Nanobody substitutions against a bacterial DUF4303 protein

The target was a bacterial DUF4303 domain-containing protein: MDFQVLQLKIEAAARAAFEQVRNKYAGQSFCGYALYSDSDAITVCPAVNSTDHLNKMIAGDPDDAIYYRWSPGEWDHEFEGAECFKDISNLLYNEVMSMQSAERHRDYKEKVYECCVAALESLKKEGFFSDMSESGVLVFTVSDDTNALECDWIARLNRNELAQEFQNWIGG

The starting nanobody, numbered sequentially rather than by antibody convention, was: QLQLVESGGGLVQAGGSMRLSCAASGSIATYAMGWHRQAPGKQRELVAAIVGHIEVYDDSVKGRFTISRDNTKNTVYLQMNSLKVEDTAVYYCARSRSFLEEPEYWGQGTQVTVSS

Predicted structure:
């Protein structure tokens, strides 16, 4: 697998997916964009959070405000635009299913996760997310509870104040 | 604790159709969700699993069963068509971190009985 090519494919798909959500919901303010994968690195899926949805969830459950901000599974546009990732996920699935070594699979999935984070970083550097709210967050996550990697990813993708909020929440 | 509750089981004639539902008390979006079944005197076996767009099926059900999910309702479905007597089993919903790991959470199961 050429991971430089994979990163470019993920970047293009992430852009297309968010553009579809922006166009479909042109009147909304957005406060979160995420890519997420699974513990085998066989999928990449997008999620978008609107400011109105975040505020509604917090109003209904104010003690968990940070959970709602950082948890893509709770977001109102979770999985929207995921069709943009269908060919990527098929490629990843076929690579994983052809592997015969747990060590090679572990090394492979770490590289896939890095491609996702690096793709979001690249979009951020070009200003792609500049229309999100000031407290808007960028997230990459997987289905396991690997908090150290998630903290590092969050710190790369977000300004220090937001990253510190996440780290304090996980530590608390 | 996450809870998984299956519904939709019952008695159906061979050749018929049935749809099972599995409601989760929490998010399923980033997880592998699966249906397993256990026939009398047999070991529990995977029937179908889904993560993202990726669906996998046991060979005995390919083309007849379809797994799907609605993440906004935290619900997984199993559409079972062209049912056979051999499909008679208790069907369990399960949540795993991946296709390659043992499920961490199981439902209580729902009985499916296919009569000739």
């Amino acid at each position: 697998m050429d991971f430089q090519v994979l990163q470019l494919k993920i970047e293009a798909a992430a852009r297309a997916a968010f553009e579809q959500v922006r166009n479909k919901y042109a009147g909304q303010s957005f406060c979160g964009y995420a890519l997420y994968s699974d513990s085998d690195a066989i999928t990449v899926c997008p999620a978008v959070n609107s400011t109105d949805h975040l505020n509604k969830m917090i109003a209904g459950d104010p003690d968990d405000a940070i959970y709602y901000r950082w948890s893509p599974g709770e977001w109102d546009h979770e999985f929207e635009g995921a069709e943009c990732f269908k060919d990527i996920s098929n490629l990843l699935y076929n690579e994983v299913m052809s592997m015969q070594s747990a060590e090679r699979h572990r090394d492979y999935k770490e590289k896939v996760y890095e491609c996702c984070v690096a793709a979001l970083e690249s979009l951020k550097k070009e200003g792609f997310f500049s229309d999100m709210s000031e407290s808007g967050v960028l997230v990459f996550t997987v289905s396991d509870d690997t908090n150290a990697l998630e903290c590092d990813w969050i710190a790369r993708l977000n300004r220090n104040e937001l990253a510190q909020e996440f780290q304090n929440w996980i530590g608390g | 604790q996450l809870q998984l509750v299956e519904s939709g089981g019952g008695l159906v004639q061979a050749g018929g159709s049935m749809r099972l539902s599995c409601a989760a008390s929490g998010s399923i979006a980033t997880y592998a969700m699966g249906w397993h079944r256990q026939a009398p005197g047999k070991q529990r076996e995977l029937v179908a699993a889904i993560v993202g767009h990726i669906e996998v099926y046991d060979d005995s059900v390919k083309g007849r069963f379809t797994i799907s999910r609605d993440n906004t309702k935290n619900t997984v479905y199993l559409q079972m068509n062209s049912l056979k007597v051999e499909d008679t089993a208790v069907y369990y919903c399960a949540r795993s971190r991946s296709f390659l790991e043992e499920p961490e959470y199981w439902g209580q199961g729902t009985q499916v009985t296919v009569s000739s």

Every structure and outcome here came from computational predictions of the interface, and none was measured.

The first candidate combined I54Y in the nanobody's CDR2 with F99R in CDR3, and it underperformed the starting design in silico. Y54 added hydrogen bonds to target S89 and N90, while R99 left target I42 and Y93 for V96 and M97. Losing phenylalanine's hydrophobic contacts may have outweighed the gains, though either substitution could have been responsible. The start remained the incumbent, the best design so far.

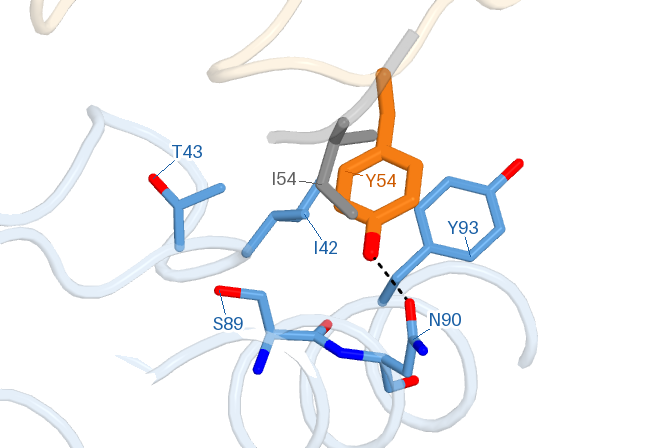
I54Y beside target I42, T43, S89, N90 and Y93, with the old side chain gray, the new one orange and target residues blue. In every panel, a dashed line is a polar contact in that particular model; the discussion ignores those that don't recur across predictions.

Y31N, in CDR1, was predicted to be harmless but brought no gain, so it was dropped. Tyrosine had rested against target S143, which asparagine only grazed, suggesting that this contact mattered little.

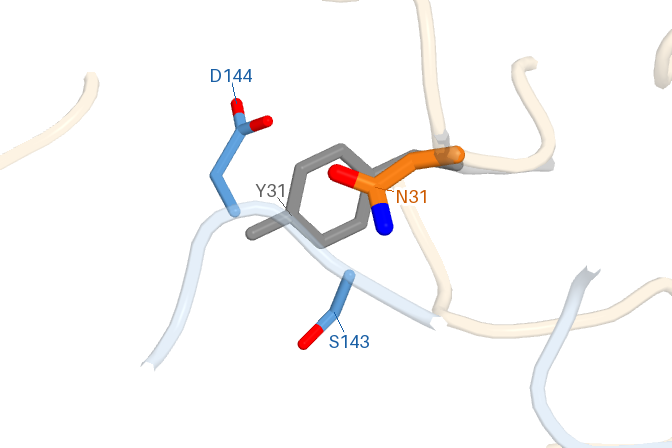
Y31N with target S143 and D144.

F99L outperformed the incumbent in silico and replaced it. Leucine kept phenylalanine's contacts with target I42 and Y93 but lost a backbone hydrogen bond to target D40, while binder R97 gained a salt bridge to target D144. Perhaps the smaller hydrophobic side chain settled more easily into this patch.

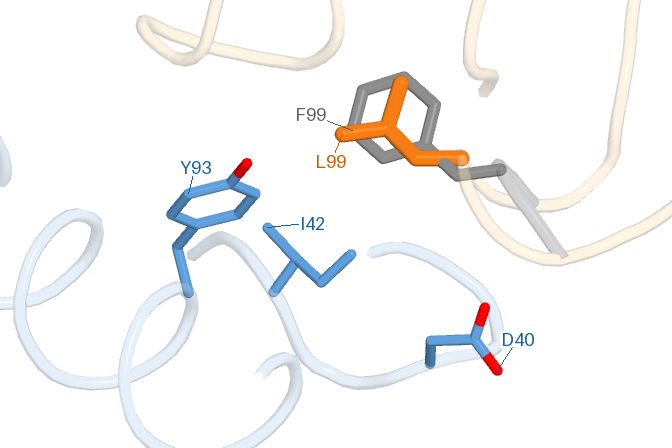
F99L with target D40, I42 and Y93.

Next came G52L in CDR2, which was predicted to be severely harmful and was discarded. Glycine had sat just within reach of target T43, C45 and F79. With leucine, the nanobody could not be placed reliably on the target. There may have been no room for a side chain, or the loop may have needed glycine's backbone freedom.

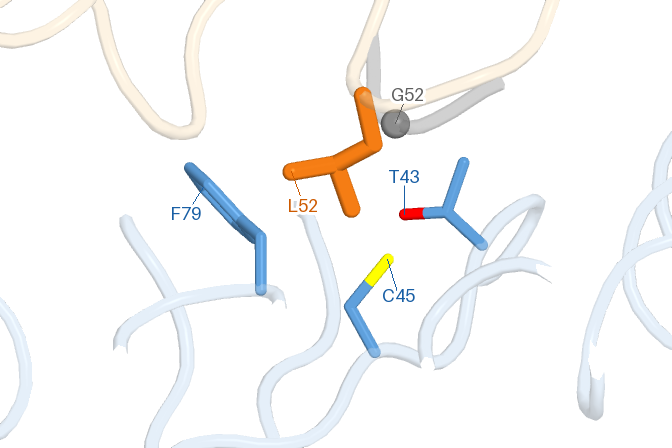
G52L with target T43, C45 and F79.

R97N, in CDR3, matched the incumbent in silico and was not kept. Asparagine gave up the salt bridge to target D144 but preserved backbone hydrogen bonds with target S39 and S143. This position seemed to work mainly through its backbone.

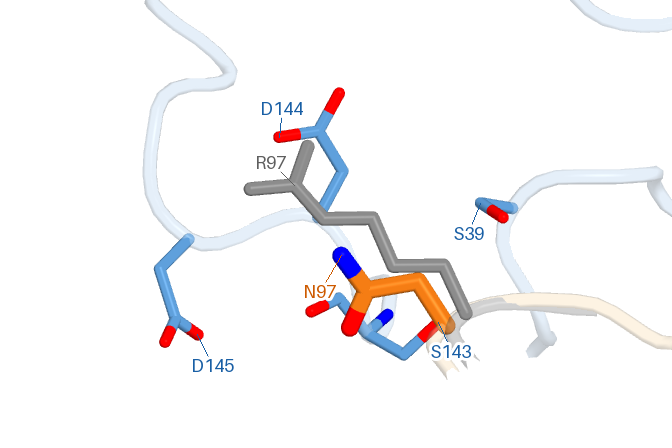
R97N with target S39, S143, D144 and D145.

Pairing Y31D with the reversal L99F was predicted to be neutral, and the incumbent stayed. D31 lost touch with target S143, while F99 lay against target I42 and Y93 and recovered its backbone hydrogen bond to D40. The contacts did not explain why giving up leucine cost nothing in this combination.

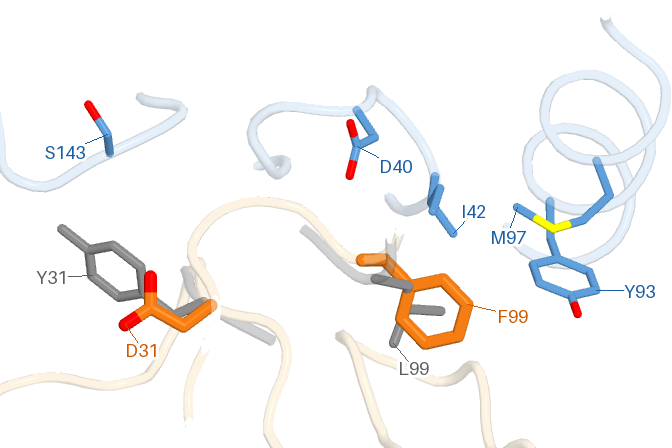
L99F and Y31D with target D40, I42, Y93, M97 and S143.

H53L, in CDR2, came out level in silico, so histidine remained. Leucine could not reproduce histidine's hydrogen bonds to the backbone of target A82 and E83, but it still leaned on target F79, A82 and K86. Filling the space apparently sufficed.

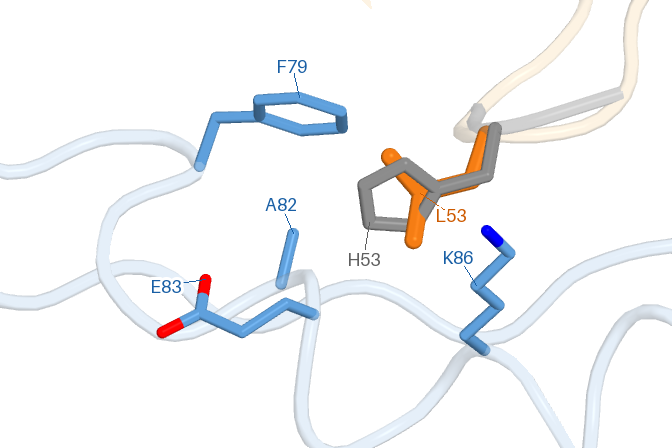
H53L with target F79, A82, E83 and K86.

The candidate carrying S98R in CDR3 underperformed in silico and was set aside. Arginine exchanged serine's hydrogen bond to target D40 for a salt bridge, but also brought its positive charge near target K109. Next door, binder R97 lost hydrogen bonds to target S39 and S143 and its salt bridge to D144. Repulsion and a disturbed loop probably cost more than the new charge pair returned.

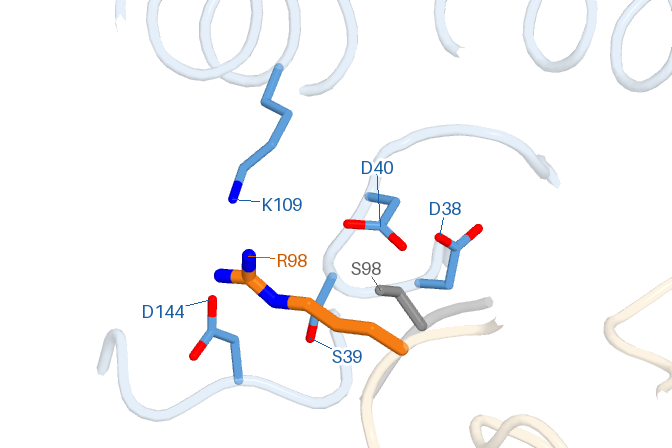
S98R with target D38, S39, D40, K109 and D144.

T30Q, in CDR1, was predicted to be helpful and was carried forward. Glutamine retained threonine's contacts with target Y36 and S143 and added a hydrogen bond to the backbone of target V142. Its greater length likely let the amide reach this strand of the target.

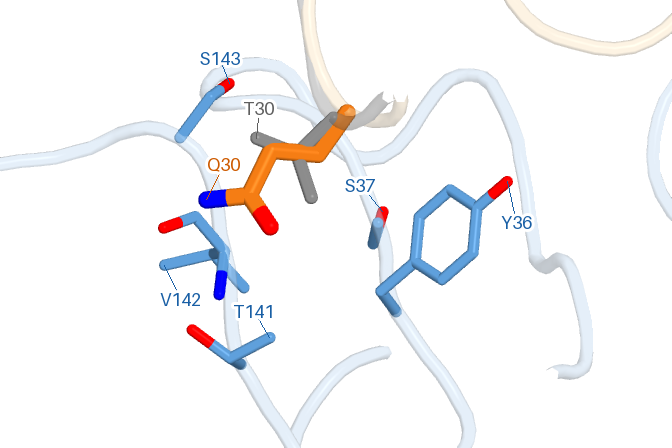
T30Q with target Y36, S37, T141, V142 and S143.

S98N was predicted to be harmful and went no further. Asparagine kept a hydrogen bond to target D40 and added one to S39, but lost serine's snug contact with target D38. Together with the arginine result, this suggested that extra bulk was unwelcome here even when it brought polar contacts.

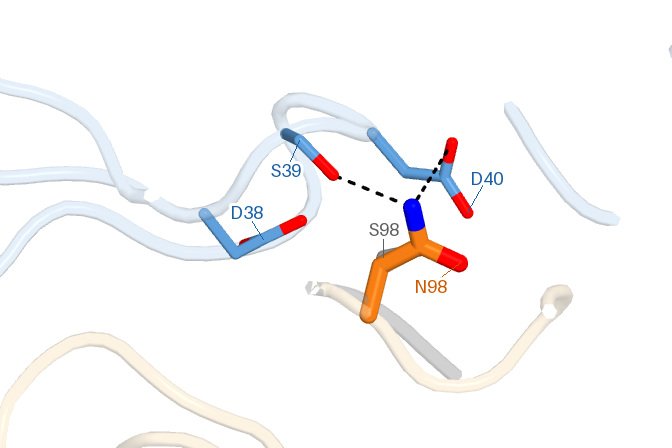
S98N with target D38, S39 and D40.

With V56K in CDR2, the prediction hardly moved, and valine stayed. Lysine only brushed target Y93, against which valine had packed, so that contact appeared dispensable.

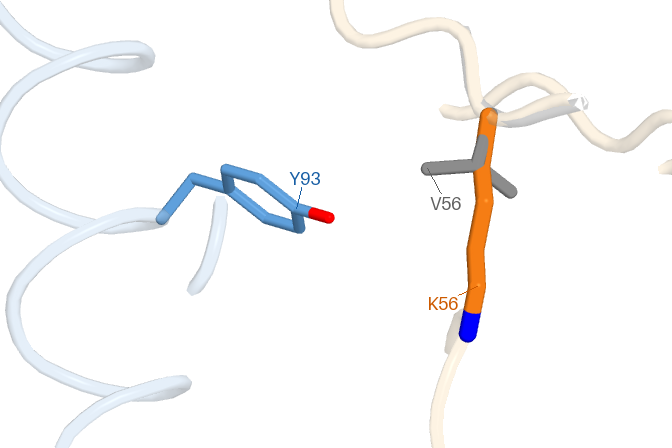
V56K with target Y93.

H53L then returned alongside E101Q in CDR3, and the pair outperformed the incumbent in silico. Both were kept. L53 held on to target F79 and K86 while giving up A82 and E83. Binder E101 had placed a negative charge beside target D40, whereas neutral glutamine formed a hydrogen bond with it. Relief of that repulsion was the likelier explanation, since H53L had been neutral on an earlier incumbent, but E101Q was never tested alone.

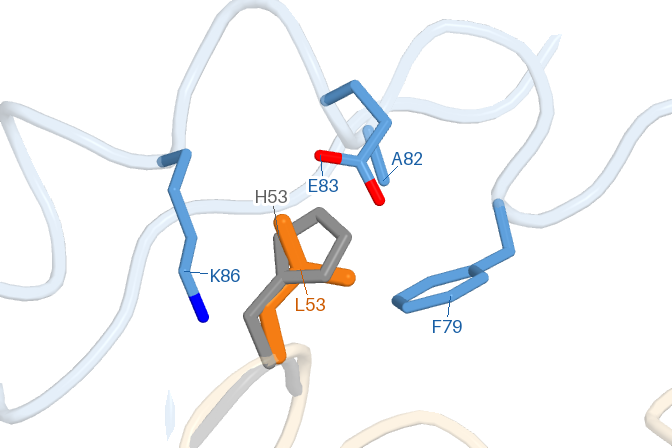
H53L with target F79, A82, E83 and K86.

Two CDR3 substitutions, S98G and E104D, were together predicted to be helpful and gave a new incumbent. Glycine traded serine's hydrogen bonds to target D38 and D40 for a backbone hydrogen bond to S39. Binder L99 gained a backbone hydrogen bond to target D40, and binder Q101 nestled against the same aspartate. Neither residue at binder position 104 made a lasting target contact. Glycine may have let the loop seat more closely, although its contribution was not isolated.

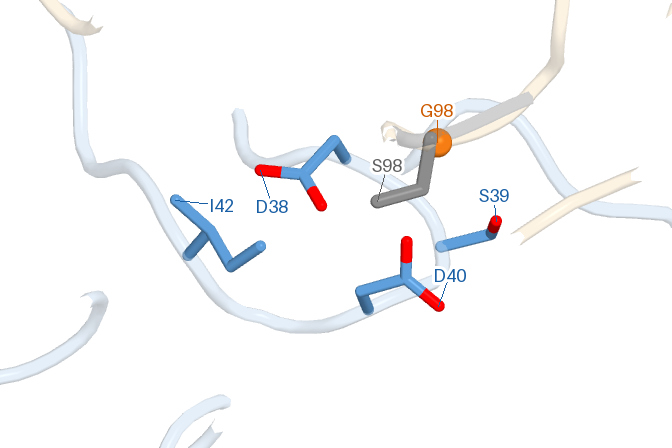
S98G with target D38, S39, D40 and I42.

A29S, in CDR1, made no appreciable difference in silico and was left behind. Serine touched target E78 as alanine had and added a hydrogen bond to it, which may merely have replaced bonds to water.

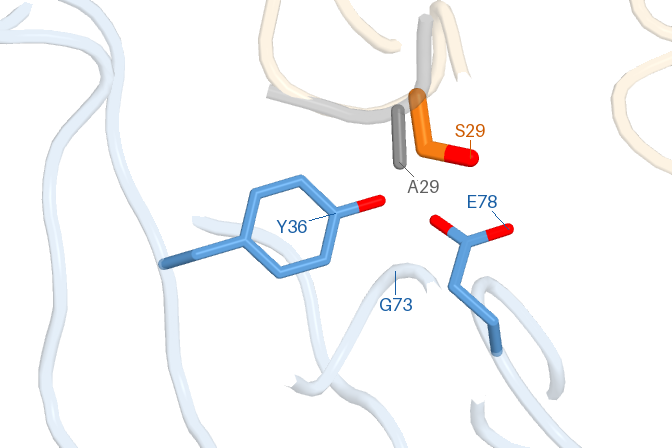
A29S with target Y36, G73 and E78.

Combining V51A and I54L in CDR2 gave a candidate that underperformed in silico, and neither was retained. Alanine lost valine's contact with target D38 and scarcely reached T43. Leucine kept target Y93 but lost isoleucine's contacts with I42 and S89. Thinner packing was a plausible cause, with each substitution's share unknown.

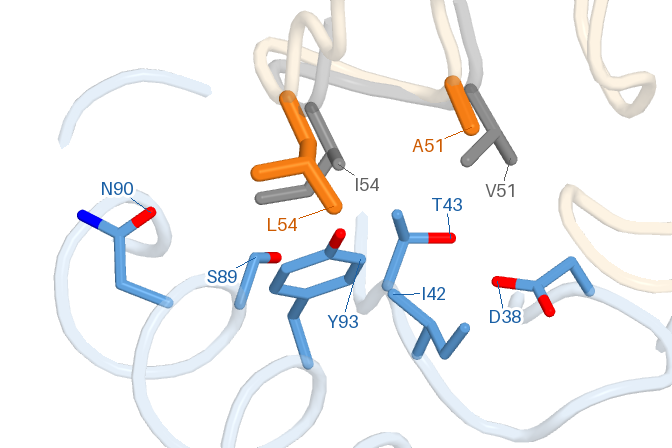
I54L and V51A with target D38, I42, T43, S89, N90 and Y93.

V56N with R97L was predicted to be harmless, without displacing the incumbent. N56 largely withdrew from target Y93, while L97 reproduced arginine's backbone hydrogen bonds with target S39 and S143 and its packing against S143. Both positions again appeared tolerant.

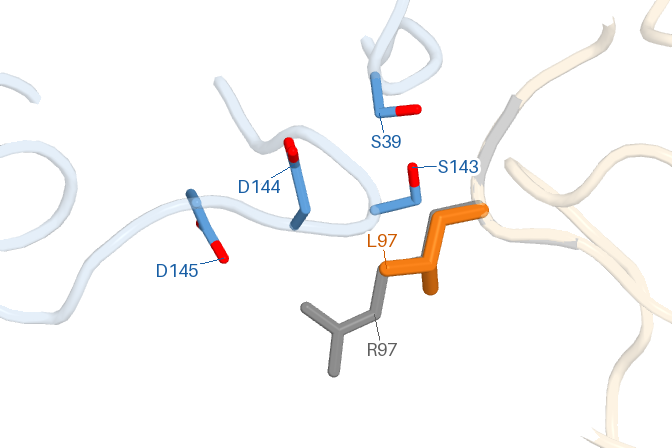
R97L with target S39, S143, D144 and D145.

R97Y with G98R underperformed by a wide margin in silico and was rejected. Y97 lost the backbone-to-backbone hydrogen bond with target S39. R98 again formed a salt bridge with target D40 while approaching K109, and binder L100 and Q101 lost their hydrogen bonds to target D40. This fitted the earlier trouble with bulk at position 98, though tyrosine may have contributed.

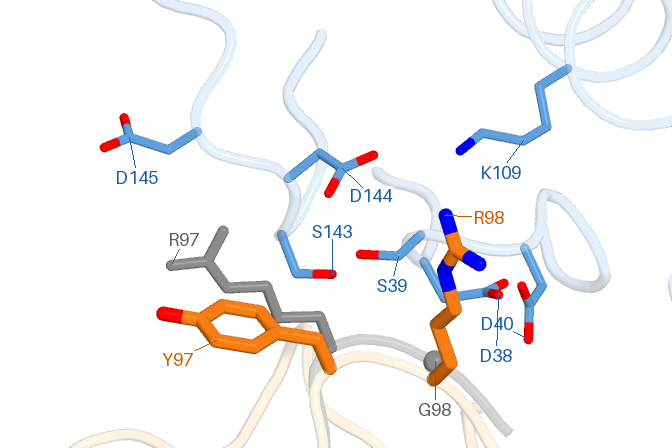
R97Y and G98R with target D38, S39, D40, K109, S143, D144 and D145.

The best design overall carried T30Q, H53L, S98G, F99L, E101Q and E104D. It far outperformed the start in silico, and its interface was predicted with confidence. Its sequence was: QLQLVESGGGLVQAGGSMRLSCAASGSIAQYAMGWHRQAPGKQRELVAAIVGLIEVYDDSVKGRFTISRDNTKNTVYLQMNSLKVEDTAVYYCARSRGLLQEPDYWGQGTQVTVSS

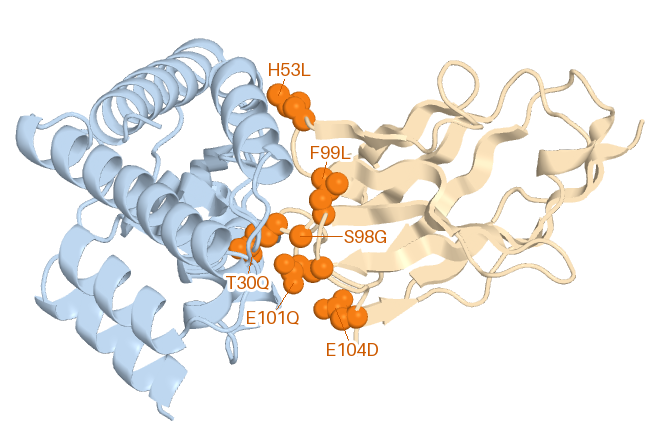
The whole final complex, with the target pale blue, the binder pale orange and side chains that differ from the start as orange spheres.

Taken together, the predictions favored a CDR3 whose backbone, from positions 97 to 100, hydrogen-bonded to the target loops bearing S39, D40 and S143. The preferred arrangement had tiny glycine at 98, hydrophobic leucine at 99 against target I42, and neutral glutamine at 101 beside target D40. In CDR1, they favored a glutamine at 30 long enough to reach target T141 and V142. In CDR2, they favored glycine at 52 among hydrophobic side chains: valine at 51 against target D38 and T43, and isoleucine at 54 against target I42, S89 and Y93. Either leucine or histidine served at 53, against target F79 and K86.

Binder positions 29, 31 and 56 tolerated the substitutions tried, and 97 accepted asparagine or leucine. The predictions argued against bulk at 52 or 98, against changes that thinned the packing at 51 and 54, and probably against a negative charge beside target D40 or a positive one near target K109.